# Mutating a nanobody against YjcQ

The target was YjcQ, a bacterial protein, and the binder was a 118-residue nanobody.

Target sequence: MDNFKIIYKILKSLEKNMGNEEFEIESISAQQLKISYEQWEQLLIMLYDAGYITGIVASQDMEEKFKHIIEPINPSITLRGMEYLASNSFMAKAREVLKMVGDII

Starting nanobody: QVQLVESGGGLVRPGGSLRLSCAASGSTSSIVVMGWYRQAPGKQRELVARITDDDYARYADSVKGRFTISRDNAKNAVYLQMNSLKPEDTAVYYCNAATIGKALQHYWGQGTQVTVSS

This is the structural model for those sequences.
């Protein structure tokens, strides 16, 4: 559940800030989400690979098992991401848990 | 605006050691990760090691157990202790730092040459 709560926070924040040129990615940083930078990086890459966000450039060294980010990024939610946020059962559960604990974006 | 200056490269025999240093200046309070990448002639740049602002370290499999990354917050510096060096470690080593604000930004140093040869 922790990962889906974090995914919900990321996607919801990006949705609420569509077209906001003053939006700061720092507001959904690993530190703000209370996760490791490693986990944060992998979640962003996963959301990008699934088509839920854009604005990510990931690299994978030949001898590495996972991708990592070494380029500037500025993620944005896609229409597919908004559909996932609105209709997916894990997102609905994440919203309810976050509402229950008062951790609302 | 972060500037990175590497030092500590050089020529060393196989089995030897080197310590690389990278000093950051400018808007360093927003740095969330610093690390080392390397590029040998004709090859792609690859991650060597990186460390987050809360001291989570990650290493490439090829250097794990031989290299140690550390940082000094007071000096805004990161270090790479390189032990049991092999000819395959020969490359230009680049310091990298990522900052977070409106976007995630990456800054690179000029590179320092490490040559491991008999």
């Amino acid at each position: 559940m922790d990962n889906f709560k974090i995914i919900y926070k990321i996607l919801k924040s990006l949705e609420k800030n569509m077209g906001n040129e003053e939006f700061e990615i720092e507001s959904i940083s690993a530190q703000q989400l209370k996760i490791s930078y490693e986990q944060w990086e992998q979640l962003l890459i996963m959301l990008y690979d699934a088509g839920y966000i854009t604005g990510i450039v990931a690299s994978q060294d030949m001898e590495e098992k996972f991708k990592h980010i070494i380029e500037p990024i500025n993620p944005s939610i896609t229409l597919r991401g908004m559909e996932y946020l609105a209709s997916n059962s894990f997102m609905a559960k994440a919203r309810e848990v976050l509402k229950m604990v008062g951790d609302i974006i | 605006q972060v500037q990175l200056v590497e030092s500590g490269g050089g020529l060393v025999r196989p089995g030897g050691s080197l310590r690389l240093s990278c000093a950051a200046s400018g808007s360093t309070s927003s740095i969330v990760v610093m690390g080392w990448y390397r590029q040998a002639p004709g090859k792609q740049r690859e991650l060597v090691a990186r460390i987050t602002d809360d001291d989570y370290a990650r290493y490439a499999d090829s250097v794990k157990g031989r290299f140690t990354i550390s940082r000094d917050n007071a000096k805004n510096a990161v270090y790479l202790q390189m032990n049991s060096l092999k000819p395959e470690d020969t490359a230009v080593y680049y310091c990298n730092a990522a900052t977070i604000g409106k976007a995630l930004q990456h800054y690179w140093g000029q590179g320092t040459q490490v040559t491991v040869s008999s």

The site on YjcQ combined an acidic stretch from Glu21 to Glu26, a helix bearing Tyr37, Glu38, Trp40 and Glu41, and a loop including His68 to Asn74. The nanobody's CDR1 and CDR2 loops met the helix, while CDR3 reached both flanking segments. Numbering is sequential along each chain and follows no antibody scheme.

All structures and binding outcomes here were computational predictions, and none was measured. Each variant was made from, and compared with, the best design so far.

## Valine 33 to proline, glycine 101 to aspartate, leucine 104 to glycine

This variant underperformed the starting design by a wide margin in silico and had no reliable pose. Val33 in CDR1 had rested on the target's Tyr37. In CDR3, Gly101 had formed backbone hydrogen bonds with the target's Ile25 and Glu26, as had Leu104 with Ile73. Any of the mutations could have disturbed these loops.

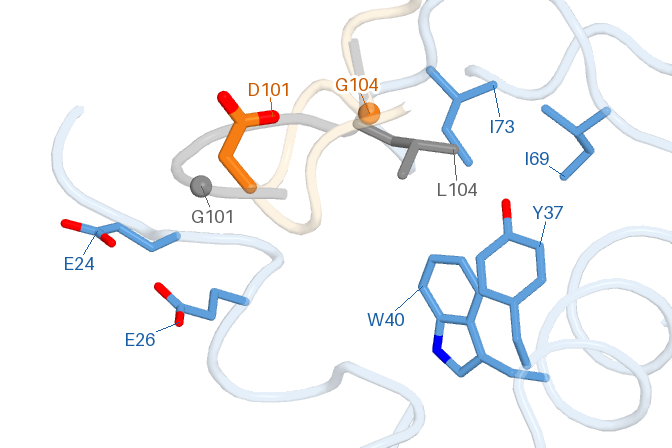
Glycine 101 to aspartate and leucine 104 to glycine, overlaid on the earlier pose near target Glu26, Trp40 and Ile73, with old side chains gray, new ones orange and target residues blue. Each close-up shows one of several predicted models, with close polar atoms joined by dashes; the description keeps to bonds found in a majority of the models.

## Arginine 50 to lysine

The mutation was computed to be strongly unfavorable. Arg50 in CDR2 had lain against the target's Tyr37 and formed salt bridges with Glu38 and Glu41, but lysine left the pose uncertain. Charge alone was apparently insufficient, perhaps because arginine's broad guanidinium group can engage two carboxylates more readily.

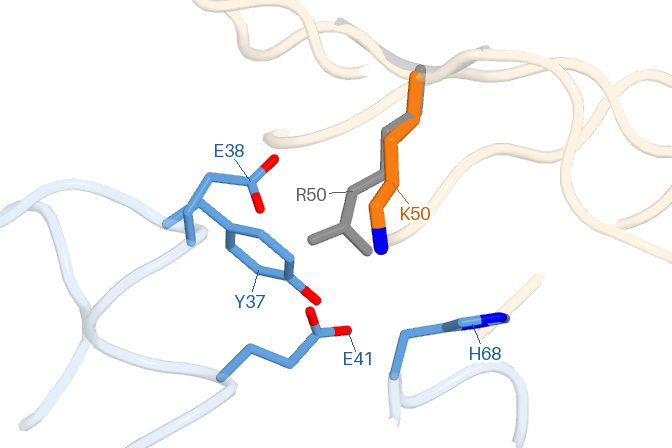
Arginine 50 to lysine, overlaid on the earlier pose near target Tyr37, Glu38 and Glu41.

## Lysine 102 to glutamate

This variant also fell far behind in silico, with no dependable pose. Lys102 in CDR3 had touched the target's Glu24 and hydrogen-bonded to Ile25, backbone to backbone. A negative charge was probably unwelcome beside this acidic stretch.

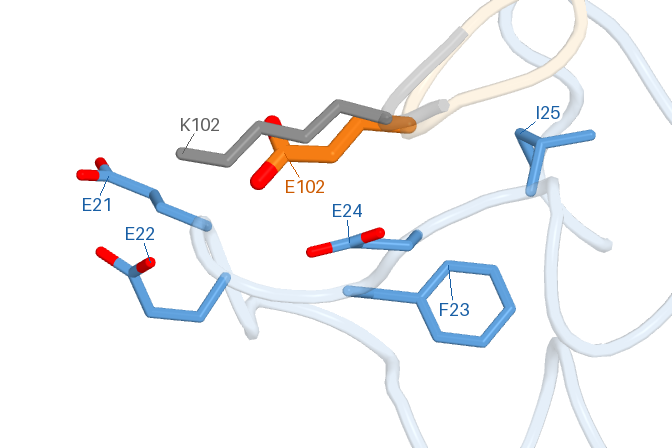
Lysine 102 to glutamate, overlaid on the earlier pose near target Glu22, Glu24 and Ile25.

## Histidine 106 to phenylalanine

Phenylalanine outperformed histidine in silico, giving a new best design so far. His106 in CDR3 had contacted the target's Ile70 and Glu71, and Phe106 added Ile69 and Pro72. A nonpolar ring plausibly suited this largely hydrophobic surface, although the binder's Ala103 lost contact with Asn74 and Leu104 lost its backbone bond to Ile73.

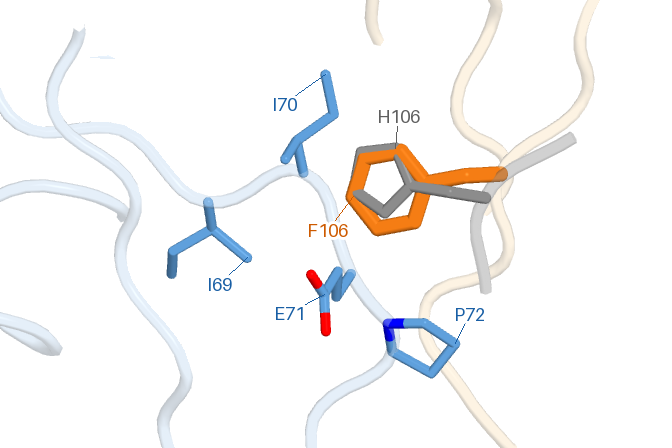
Histidine 106 to phenylalanine beside target Ile69, Ile70, Glu71 and Pro72.

## Arginine 50 to leucine

The computed effect was highly unfavorable, and no convincing pose emerged. The binder's Arg50 had been touching the target's Phe66 and pairing with Glu38 and Glu41. Leucine could offer nonpolar contact but no salt bridges, a likely reason for the loss.

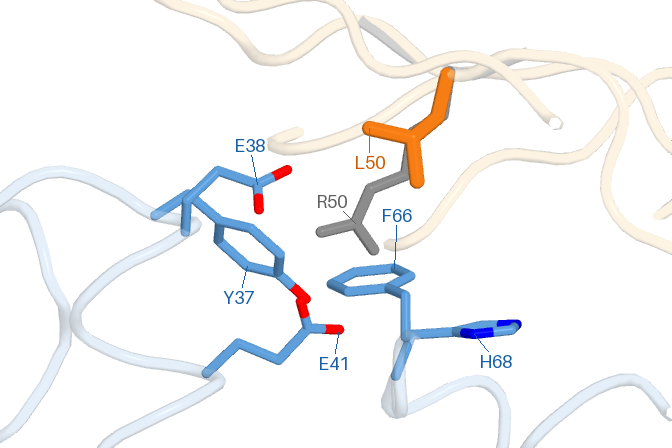
Arginine 50 to leucine, overlaid on the earlier pose near target Glu38, Glu41 and Phe66.

## Leucine 104 to tyrosine

Tyrosine underperformed badly in silico. The binder's Leu104 had nestled against the target's Trp40 and Ile73. Tyr104 kept both, reached Ile69, and touched and hydrogen-bonded to the target's Tyr37. However, the binder's own Tyr37 and Trp108 lost the target's Ile70, suggesting that the larger ring shifted the interface.

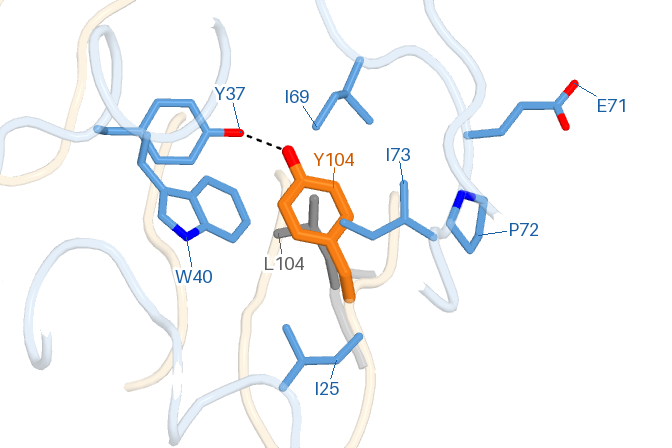
Leucine 104 to tyrosine among target Tyr37, Trp40, Ile69 and Ile73.

## Alanine 103 to isoleucine

This mutation was computed to be strongly favorable and joined Phe106 in the best design so far. Ala103 in CDR3 had only grazed the target's Ile25, whereas Ile103 settled against Asn74, possibly steadying the loop. Elsewhere, the binder's Arg58 exchanged its salt bridge with Glu38 for one with Glu64 and hydrogen-bonded to His68, while Trp108 lost Ile70. The gain may therefore not have been purely local.

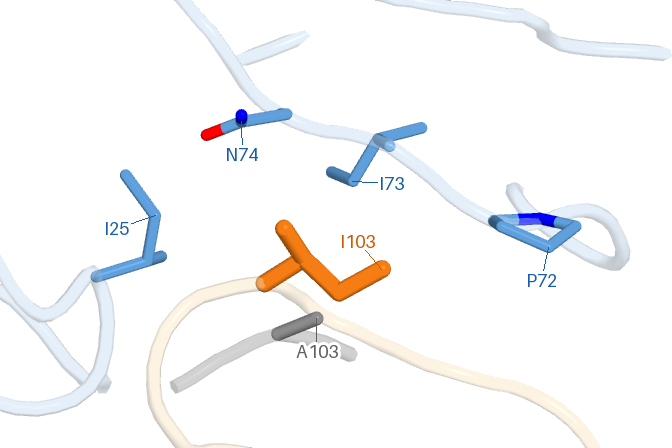
Alanine 103 to isoleucine near target Ile25, Ile73 and Asn74.

## Tyrosine 56 to phenylalanine

The variant performed about equally in silico and was not retained. Either ring at this CDR2 position rested on the target's Glu38, so the hydroxyl seemed dispensable.

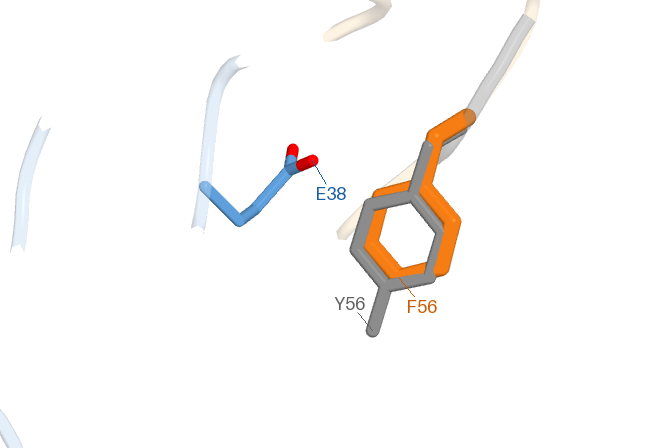
Tyrosine 56 to phenylalanine beside target Glu38.

## Tyrosine 56 to glycine

This mutation was computed to be roughly neutral, and the binder kept Tyr56. Glycine made no lasting contact with the target, implying that the ring's contact with Glu38 contributed little.

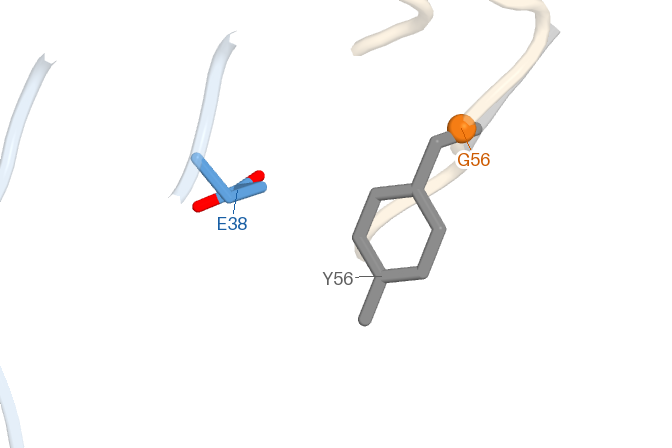
Tyrosine 56 to glycine beside target Glu38.

## Leucine 104 to valine

Valine greatly underperformed in silico and left the binder without a well-defined pose. Leu104 had contacted the target's Trp40 and Ile73, with its backbone bond to Ile73 now restored. A shorter side chain, branched next to the backbone, may have been unable to preserve that fit.

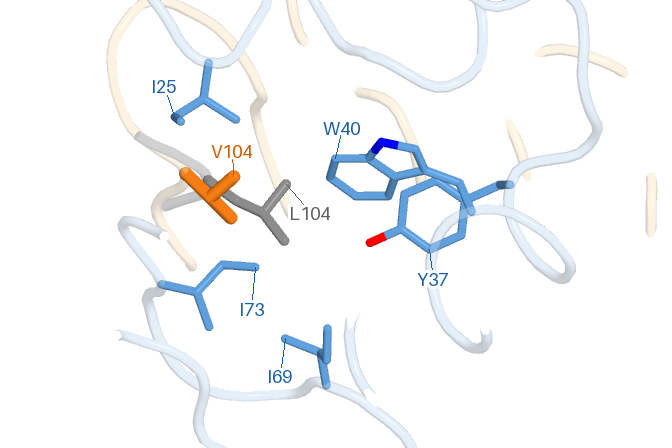
Leucine 104 to valine, overlaid on the earlier pose near target Trp40 and Ile73.

## Arginine 50 to lysine, with Ile103 and Phe106 present

The mutation was again computed to be very unfavorable. The binder's Lys50 merely brushed the target's Glu38, Glu41 and His68, without arginine's salt bridges or its contact with Tyr37. The altered CDR3 evidently could not compensate.

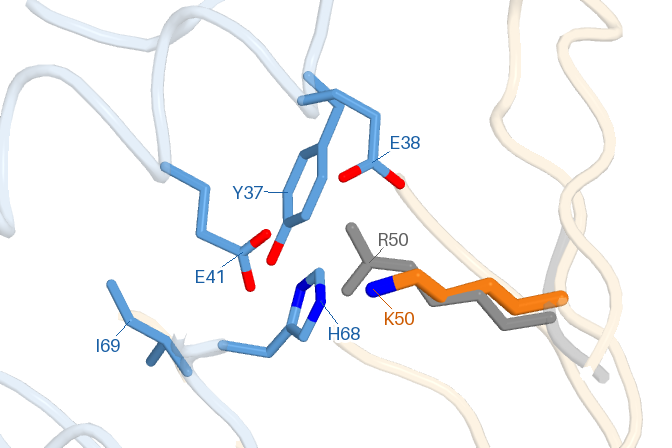
Arginine 50 to lysine near target Tyr37, Glu38, Glu41 and His68.

## Lysine 102 to glycine

Glycine trailed far behind in silico, and its pose was unresolved. It could in principle have kept the backbone bond to the target's Ile25, but it lacked a side chain to meet Glu24. Together with the glutamate variant, this suggested that the binder benefited from lysine's charge or length, although glycine may also have loosened the loop.

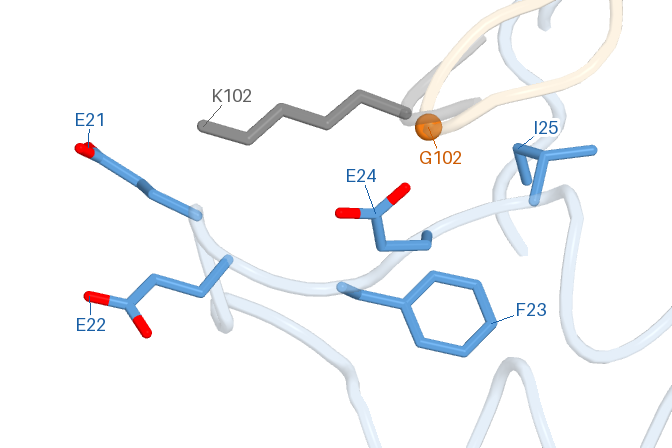
Lysine 102 to glycine, overlaid on the earlier pose near target Glu22, Glu24 and Ile25.

## Arginine 50 to histidine, isoleucine 103 to phenylalanine, phenylalanine 106 to arginine

The combination was computed to be severely unfavorable and yielded no trustworthy pose. It replaced the binder's partners for the target's Glu38 and Glu41, for Asn74, and for Ile69 to Pro72. Losing Arg50 might have sufficed, but the effects could not be separated.

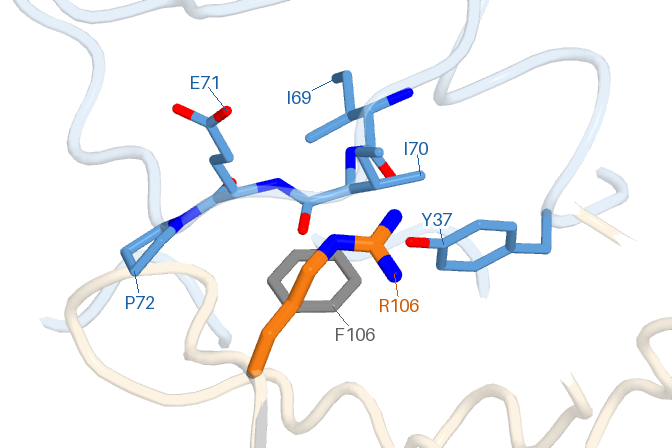
Phenylalanine 106 to arginine, overlaid on the earlier pose near target Ile69 to Pro72.

## Threonine 28 to valine, isoleucine 103 to threonine, phenylalanine 106 to histidine

This variant underperformed markedly in silico. Position 28 in CDR1 had no steady target contact with either residue. Thr103 lost the target's Asn74 and only skimmed Ile25 and Ile73. His106 hydrogen-bonded to the Ile69 backbone but lay against only Ile70, and the binder's Gln105 lost Pro72. Reduced CDR3 packing was a plausible cause, though no mutation was isolated.

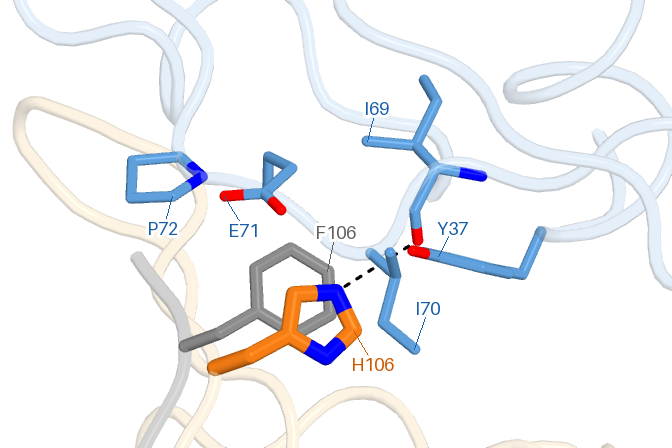
Phenylalanine 106 to histidine beside target Ile69 to Pro72.

## Isoleucine 103 to valine

Removing one methylene group was computed to be strongly unfavorable. The binder's Val103 still touched the target's Asn74, so the contacts did not explain the loss.

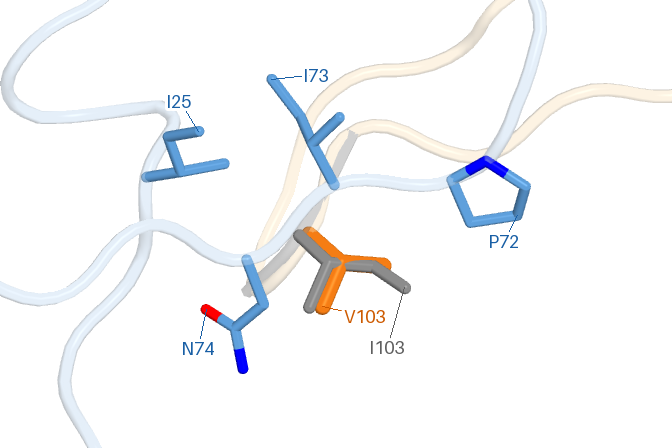
Isoleucine 103 to valine near target Ile73 and Asn74.

## Leucine 104 to methionine

Methionine underperformed in silico, though less severely than tyrosine or valine had. It preserved leucine's contacts with the target's Trp40 and Ile73, including the backbone bond, and added the target's Tyr37. Meanwhile, the binder's Arg58 lost its salt bridge with Glu64 and its packing against His68. Leucine's particular shape seemed to fit best.

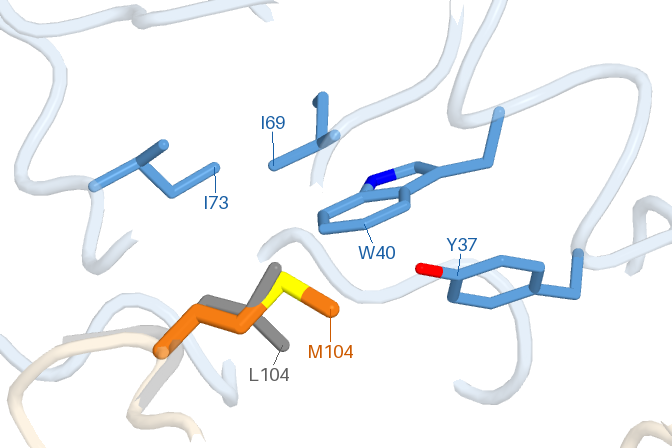
Leucine 104 to methionine among target Tyr37, Trp40 and Ile73.

## Valine 33 to threonine, aspartate 53 to asparagine, glutamine 105 to aspartate

Together these mutations outperformed the best design so far in silico, and all were carried forward. Thr33 remained on the target's Tyr37, and Asp105 in CDR3 remained on Pro72. Asn53 in CDR2 lightly touched the target's Gln31, whereas aspartate had made no steady contact. These small differences did not explain the gain or single out a mutation.

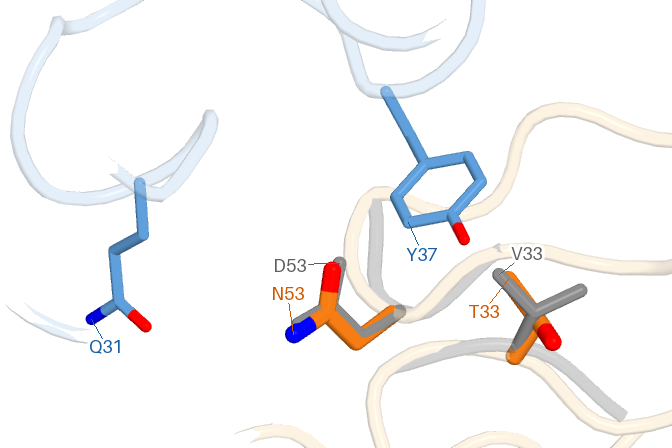
Valine 33 to threonine and aspartate 53 to asparagine near target Gln31 and Tyr37.

## Phenylalanine 106 to tyrosine

The added hydroxyl was computed to be highly unfavorable. Tyr106 still covered the target's Ile69 to Pro72 and gained a hydrogen bond to the Ile69 backbone. Elsewhere, the binder's Arg58 traded its hydrogen bond with His68 for bonds to Glu41 and the Phe66 backbone, and the binder's Tyr37 bonded to His68. Lys102 lost a salt bridge with the target's Glu22. Accommodating the polar group may have pulled the interface into a poorer arrangement.

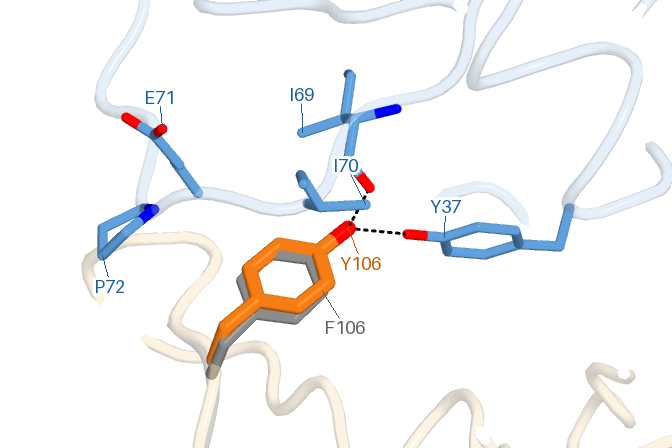
Phenylalanine 106 to tyrosine beside target Ile69 to Pro72.

## The resulting design

The best design overall carried the mutations to Thr33, Asn53, Ile103, Asp105 and Phe106. It far outperformed the starting nanobody in silico, and its interface was predicted with confidence.

Final nanobody: QVQLVESGGGLVRPGGSLRLSCAASGSTSSIVTMGWYRQAPGKQRELVARITNDDYARYADSVKGRFTISRDNAKNAVYLQMNSLKPEDTAVYYCNAATIGKILDFYWGQGTQVTVSS

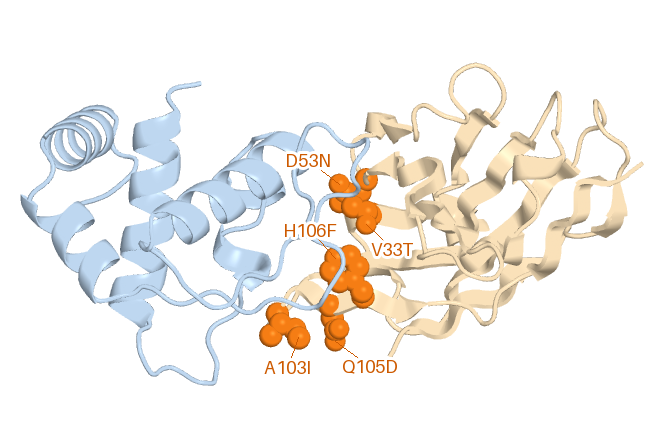
The final complex, with the target pale blue, the binder pale orange and the mutated side chains as orange spheres.

## What YjcQ wants from a binder

The predictions favored arginine at binder position 50, against the target's Tyr37, Glu38 and Glu41, and lysine at 102, beside Glu22 and Glu24. They also favored closely fitted nonpolar side chains in CDR3: isoleucine at 103 against Asn74, leucine at 104 against Trp40 and Ile73, and phenylalanine at 106 across Ile69 to Pro72.

Backbone bonds from binder residues 101, 102 and 104 tied CDR3 to the target's Ile25, Glu26 and Ile73. The binder's Ile100 on Trp40 and Arg58 on Glu64 and His68 also supported the modelled interface, though neither was mutated. Position 56 tolerated even the loss of its side chain.

The predictions argued against a negative charge at 102, a polar ring at 106, and seemingly conservative swaps such as lysine at 50 or valine at 103 or 104. Extra hydrogen bonds did not ensure a computed gain, particularly when contacts elsewhere were lost.